Mutating a nanobody against a bacterial aldolase

The target was 2-dehydro-3-deoxy-6-phosphogalactonate aldolase from Pseudomonadota, possibly just one domain of it. The binder was a 119-residue nanobody.

Target sequence: MTPDEALAHVGAVIDAGFDAVEIPLNSPQWEKSIPAIVDAYGDKALIGAGTVLKPEQVDTLARMGCQLIVTPNIHSEVIRRAVGYGMTVCPGCATATEAFTAIDAGAQALKIFPSSAFGPQYIKALKAVLPQDIPVFAVGGVTPENLAQWIDAGCAGAGLGSDLYRAGQ

Starting nanobody: EVQLVESGGGVVQPGGSLRLSCAASGFTFSVRAMSWVRQAPGKGPEWVSRISPFFDGTYYADSVKGRFTISRDNSKNTLYLQMNSLRPEDTALYYCARWNPFREPDLSSSQGTLVTVSS

In silico complex, binder last:
Amino acid sequence: MTPDEALAHVGAVIDAGFDAVEIPLNSPQWEKSIPAIVDAYGDKALIGAGTVLKPEQVDTLARMGCQLIVTPNIHSEVIRRAVGYGMTVCPGCATATEAFTAIDAGAQALKIFPSSAFGPQYIKALKAVLPQDIPVFAVGGVTPENLAQWIDAGCAGAGLGSDLYRAGQ
Amino acid sequence: EVQLVESGGGVVQPGGSLRLSCAASGFTFSVRAMSWVRQAPGKGPEWVSRISPFFDGTYYADSVKGRFTISRDNSKNTLYLQMNSLRPEDTALYYCARWNPFREPDLSSSQGTLVTVSS
Repeated sequence: MTPDEALAHVGAVIDAGFDAVEIPLNSPQWEKSIPAIVDAYGDKALIGAGTVLKPEQVDTLARMGCQLIVTPNIHSEVIRRAVGYGMTVCPGCATATEAFTAIDAGAQALKIFPSSAFGPQYIKALKAVLPQDIPVFAVGGVTPENLAQWIDAGCAGAGLGSDLYRAGQ
Repeated sequence: EVQLVESGGGVVQPGGSLRLSCAASGFTFSVRAMSWVRQAPGKGPEWVSRISPFFDGTYYADSVKGRFTISRDNSKNTLYLQMNSLRPEDTALYYCARWNPFREPDLSSSQGTLVTVSS
């Protein structure tokens, strides 16, 4: 996605009623796209970066005004750095050990990725041992057609492509 | 045309409680990280607390942990600070602000709300 395509995409996503969107760092020209999107839409939506794998990327994103960090994995220094900048962090995990590692690093929300590999009943079981105040998001294989199963399993929301959905919004 | 209007300050004895409010307009409140900042007489601004958008994660300065609670009500575009167990050193002008990494809070657009803790 070029920077112009990314701007148009984010505009369409906001028009569709989503209030959080992420730009993956494995996408072309994210260094141009993210500042442009923050300038255009940062007061209308929560602008984030996905696939954030390295702590120094967090530093760069903070200078760009990015306020959401989404990761596919648990890297404690990525989480600590993002929390230290006051960013919103949604790190990806699959297991209880990864979830508690993220919480210990300062995460106050989690995504279960890839959720379709585990199913809604796995998320329900995992939530039984997690702190009750930590929202869990289902990401990977979630569609508008199956979203209700994930919410029924206790997810606070879901990732739908590059978009984040919060239940009750 | 962003507006942030603080209220709820007053004079209270040590150990007392106050609840501050901040009415927000001119931006999409629910998607912005928000903060409370205070400025004691003759001192520079001191960050007090922050609340993340979307997940509502909360963060506090060490000097207020366990005594202050930040919260928000997105349906009313309002930020709150519940202050318990107040001490004389909490005396300050309290401002709400939109939070940004690496950027100083903009306190010039509002008057703040004064909290005075004295016996």

The site spanned loops, strands and helices of the target, including a charged stretch at D43 and K44, a patch around A62, Y85 and G86, and a largely hydrophobic area around L46, A109 and F137. Numbering runs sequentially along each chain, with no antibody scheme applied.

Each mutant was made from the best design so far and compared with it. All structures and binding effects here were predicted by computer, not measured in a lab.

Mutant 1 changed R to L at position 50, F to Y at 55 and N to H at 100. R50 had hydrogen bonded to the backbone of target V83 and touched G86, F55 had rested on target T88, C90, A109 and F137, and N100 had grazed target Q67. For this mutant, predicted binding deteriorated sharply. No reliable bound structure emerged, so the contacts could not explain the loss, and the starting design stayed.

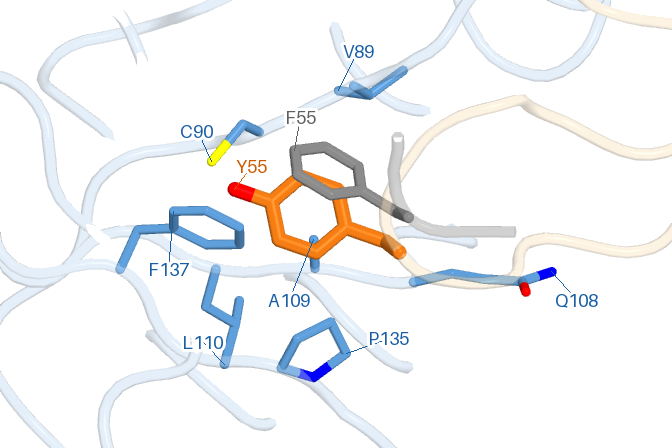
F to Y at position 55, overlaid on the earlier pose, with the old side chain gray, the new one orange and target residues including V89, A109 and F137 blue. Here and below, any dashes link polar atoms that lie close in one sampled model; some don't hold up in repeat predictions, and the text doesn't count them.

Mutant 2 changed F to Y at position 55, N to H at 100 and F to V at 102. F55 had sat by target A109, N100 near target Q67, and F102 against target A62, R63 and Y85. After these mutations, the nanobody was predicted to hold on more tightly, and all three were carried forward. Y55 hydrogen bonded to the backbone of target V89, H100 brushed target A62 and G65, and V102 kept A62 and Y85. The added hydroxyl and the smaller valine were both plausible contributors, though neither was tested alone here.

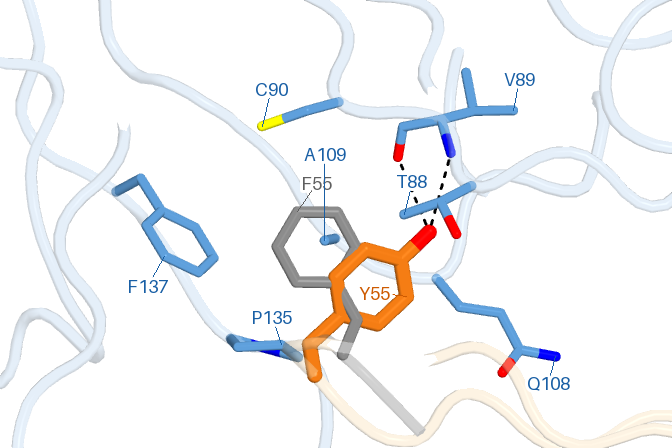
F to Y at position 55, beside target T88, V89, Q108 and P135.

Mutant 3 changed R to Y at position 32, where arginine had formed a salt bridge with target D43. Binding was expected to be much weaker than that of the best design so far. The nanobody could not be placed with confidence, probably because a neutral ring cannot replace a positive charge opposite aspartate.

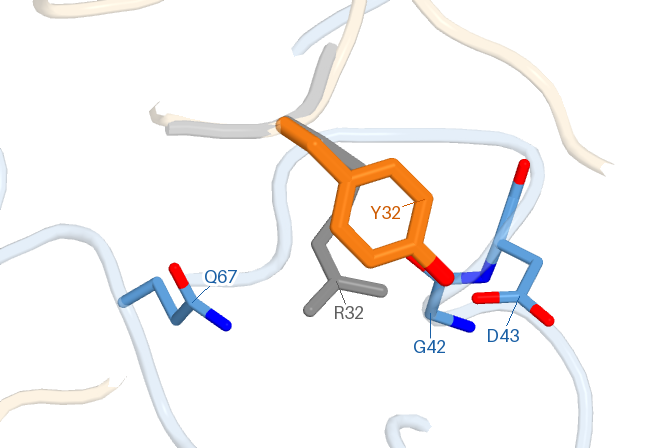
R to Y at position 32, overlaid on the earlier pose near target G42, D43 and Q67.

Mutant 4 changed R to K at position 98, the other salt bridge partner of target D43. As modelled, this sequence bound with essentially unchanged tightness, and it was not kept. Lysine preserved the bridge, and binder R50 gained a hydrogen bond to the backbone of target G86. Either positive side chain seemed to serve.

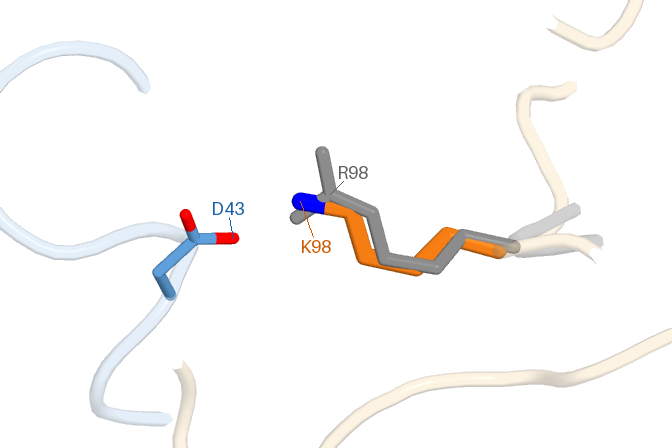
R to K at position 98, with target D43.

Mutant 5 changed Y to S at position 55. The tyrosine had lain against target T88, Q108, A109 and P135 while bonding to the V89 backbone. The best design so far remained the better predicted binder by a wide margin, and the mutant had no dependable pose. Serine also has a hydroxyl, but was likely too short to reach V89 or fill the ring's space.

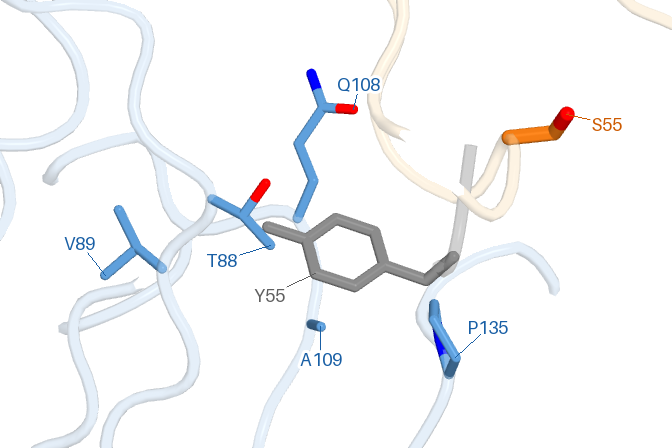
Y to S at position 55, overlaid on the earlier pose near target T88, V89 and P135.

Mutant 6 changed A to Q at position 33, S to A at 52 and W to H at 99. A33 and S52 had only skimmed target Q67 and T88, respectively, while W99 had touched target Y85 and G86 and hydrogen bonded to both and to Q67. Predicted binding persisted about unchanged, and none of the three was adopted. Q33 bonded to the backbone of target G86, and H99 kept the hydrogen bonds but lost the packing against Y85. Small gains and losses may have cancelled.

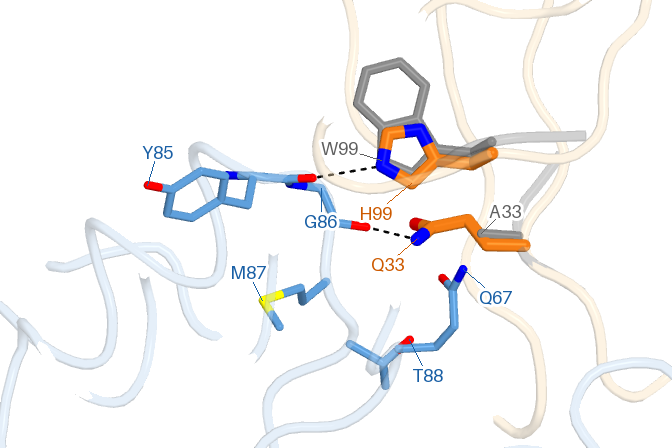
W to H at position 99 and A to Q at 33, with target Q67, Y85 and G86.

Mutant 7 changed S to A at position 52, Y to R at 55 and Y to F at 59. S52 had grazed target T88, Y55 had sat between target T88 and P135, and Y59 had leaned on target Q108. After these mutations, the computed grip was far looser, with no trustworthy bound structure. Putting a charge in place of the ring at 55 was a likely cause, although the other mutations could not be cleared.

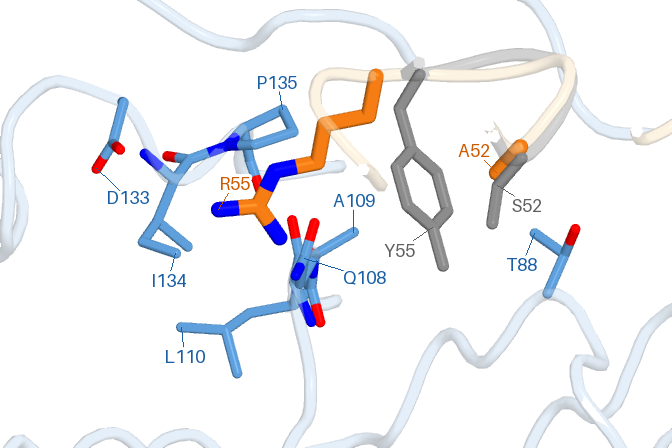
Y to R at position 55 and S to A at 52, overlaid on the earlier pose near target T88, Q108 and P135.

Mutant 8 changed W to F at position 99, where tryptophan had packed against target Y85 and G86 and bonded to their backbones. Expected binding was on par with the best design so far, which stayed in place. F99 retained the G86 packing and a backbone hydrogen bond with target Q67 but lost the rest, while binder R50 picked up a bond to the G86 backbone. Tryptophan's extra contacts appeared dispensable or easily compensated.

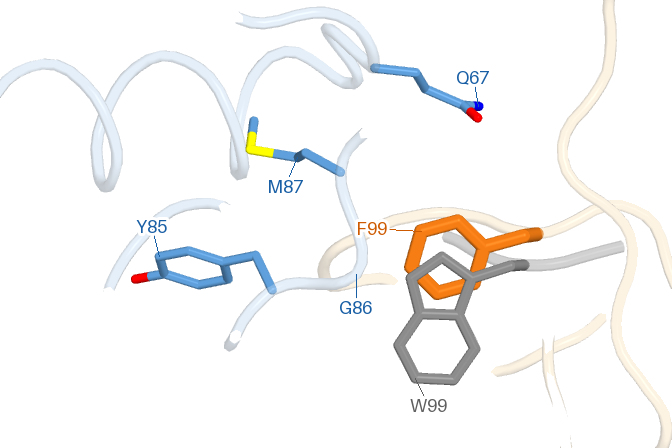
W to F at position 99, with target Q67, Y85 and G86.

Mutant 9 changed F to G at position 54. The phenylalanine had nestled among target A20, F137, L164, Y165 and R166, with a backbone hydrogen bond to R166. The glycine sequence was predicted to bind far more loosely and had no convincing pose. Removing the ring presumably emptied a hydrophobic pocket that anchored the loop.

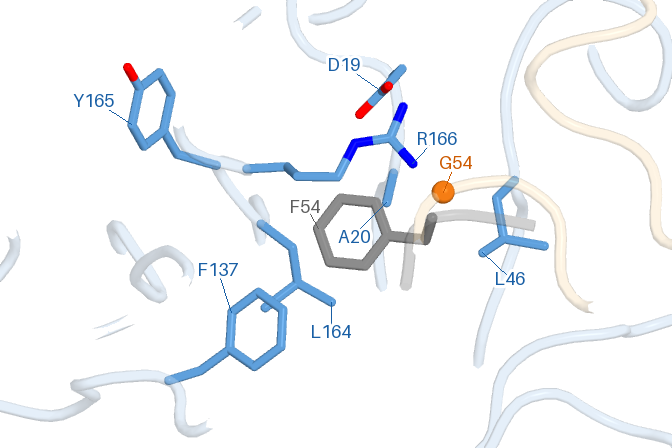
F to G at position 54, overlaid on the earlier pose near target A20, F137, L164 and Y165.

Mutant 10 changed S to G at position 52, where serine had made only glancing contact with target T88. Predicted binding improved, and this became the best design so far. G52 had no steady contact with the target, and binder T28, V31 and W99 each lost an interaction, so the contacts did not explain the gain. Glycine may have let the loop carrying F54 and Y55 settle with less strain.

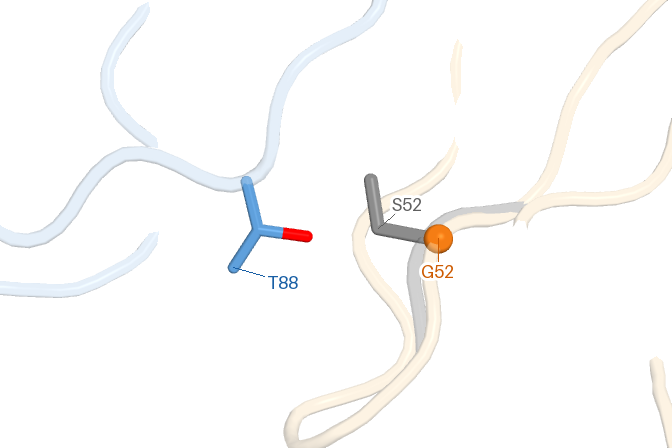
S to G at position 52, with target T88.

Mutant 11 changed V to E at position 31, R to Q at 32 and Y to N at 59. V31 had touched target K44 and A45, R32 had paired with target D43, and Y59 had met target V83, Q108 and the G106 backbone. Afterwards, the nanobody was predicted to hold on much more loosely, and its placement was uncertain. Losing the salt bridge, as in mutant 3, could have been enough, but two packing residues went with it.

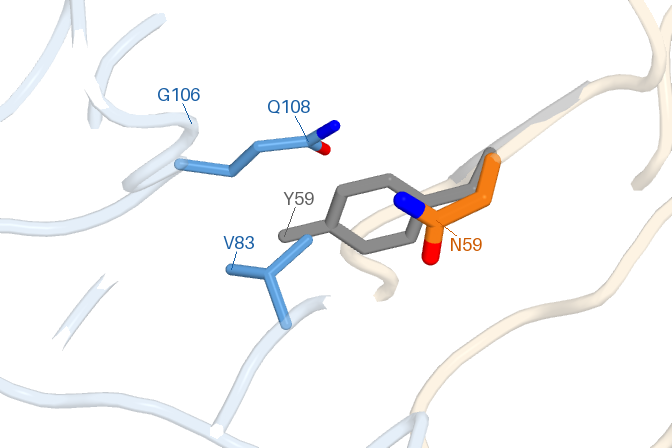
Y to N at position 59, overlaid on the earlier pose near target V83, G106 and Q108.

Mutant 12 changed R to L at position 50. Arginine had bonded to the backbone of target V83 and rested on G86. Binding was expected to be stronger, and the mutation was kept. L50 still covered G86, while binder Y59 traded target Q108 for contact with G86 and a hydrogen bond to the M87 backbone. A compact hydrophobic residue may have made room for that shift. Mutant 1 had also carried this leucine, so its benefit seemed to depend on the surrounding sequence.

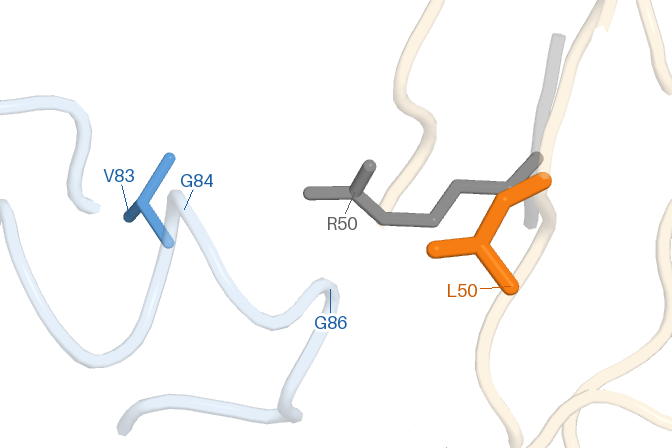
R to L at position 50, with target V83, G84 and G86.

Mutant 13 changed V back to F at position 102, where valine had touched target A62, R63 and Y85. The best design so far was much the better predicted binder, and the mutant gave no reliable pose. Phenylalanine had fitted in the starting design, so its bulk perhaps became a problem only alongside later mutations. Notably, mutant 1 had also combined it with L50, Y55 and H100.

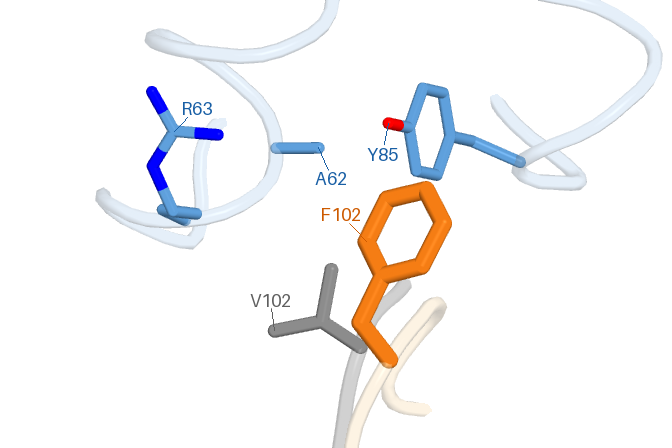
V to F at position 102, overlaid on the earlier pose near target A62, R63 and Y85.

Mutant 14 changed L to R at position 50, Y to F at 55 and V to F at 102. L50 had covered target G86, Y55 had bonded to target V89, and V102 had touched target A62, R63 and Y85. Computed binding deteriorated greatly. R50 bonded to the G86 backbone, F102 touched the same residues as valine, and F55 packed broadly but lacked the V89 bond. That missing bond may have contributed, though its share could not be separated from the other reversions.

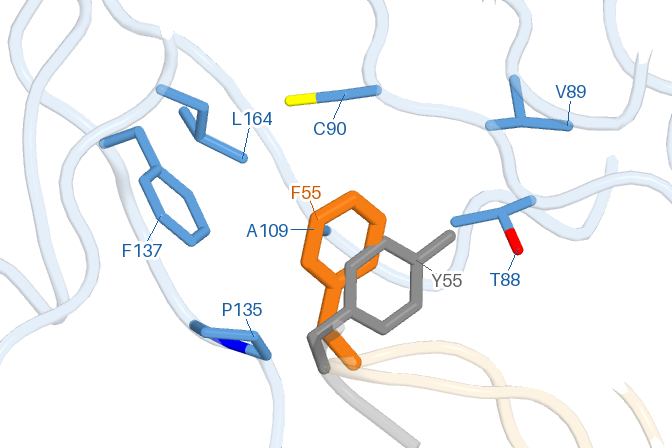
Y to F at position 55, with target T88, V89, C90 and F137.

Mutant 15 changed V to D at position 31, L to N at 50 and Y to Q at 59. V31 had lain against target K44 and A45, L50 against target G86, and Y59 against target V83, G86 and the M87 backbone. After these mutations, the predicted hold was far looser, with no credible bound structure. The more polar replacements probably gave up too much packing, but no single one could be blamed.

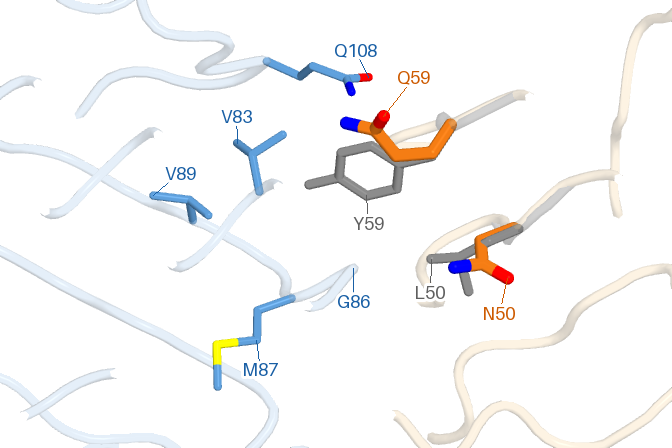
Y to Q at position 59 and L to N at 50, overlaid on the earlier pose near target V83, G86 and M87.

The best design overall was mutant 12, predicted to bind far better than the start, with a confidently modelled interface. It carried R to L at position 50, S to G at 52, F to Y at 55, N to H at 100 and F to V at 102.

Final nanobody: EVQLVESGGGVVQPGGSLRLSCAASGFTFSVRAMSWVRQAPGKGPEWVSLIGPFYDGTYYADSVKGRFTISRDNSKNTLYLQMNSLRPEDTALYYCARWHPVREPDLSSSQGTLVTVSS

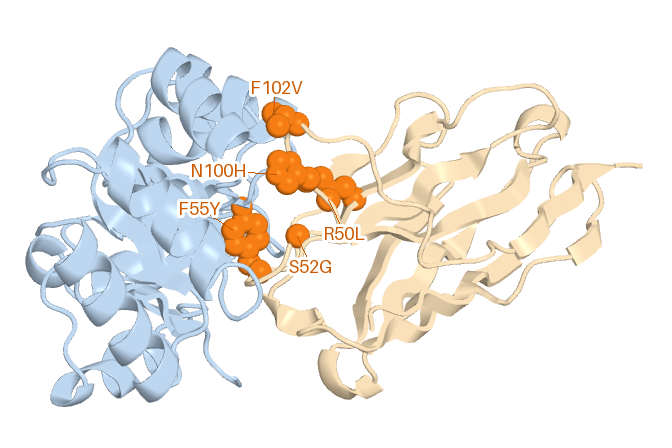
The final complex, with the target pale blue, the nanobody pale orange and the side chains that differ from the start as orange spheres.

Against this target, the predictions favored two aromatic anchors on the binder: F54 in the pocket around target F137 and L164, and Y55 bonded to the backbone of target V89. They also favored positive charges facing target D43, with arginine at binder position 32 and either arginine or lysine at 98.

Around those anchors, the preferred combination was leucine at 50 over target G86, glycine at 52, and a small hydrophobic valine at 102 against target A62 and Y85. Binder position 99 accepted other rings. V31 and Y59 supplied packing, but like position 100 they were never mutated alone, so their individual worth remained uncertain.

The predictions argued against removing the ring at 54 or 55, neutralizing 32, making several packing residues more polar at once, or restoring a bulky ring at 102 in the final sequence.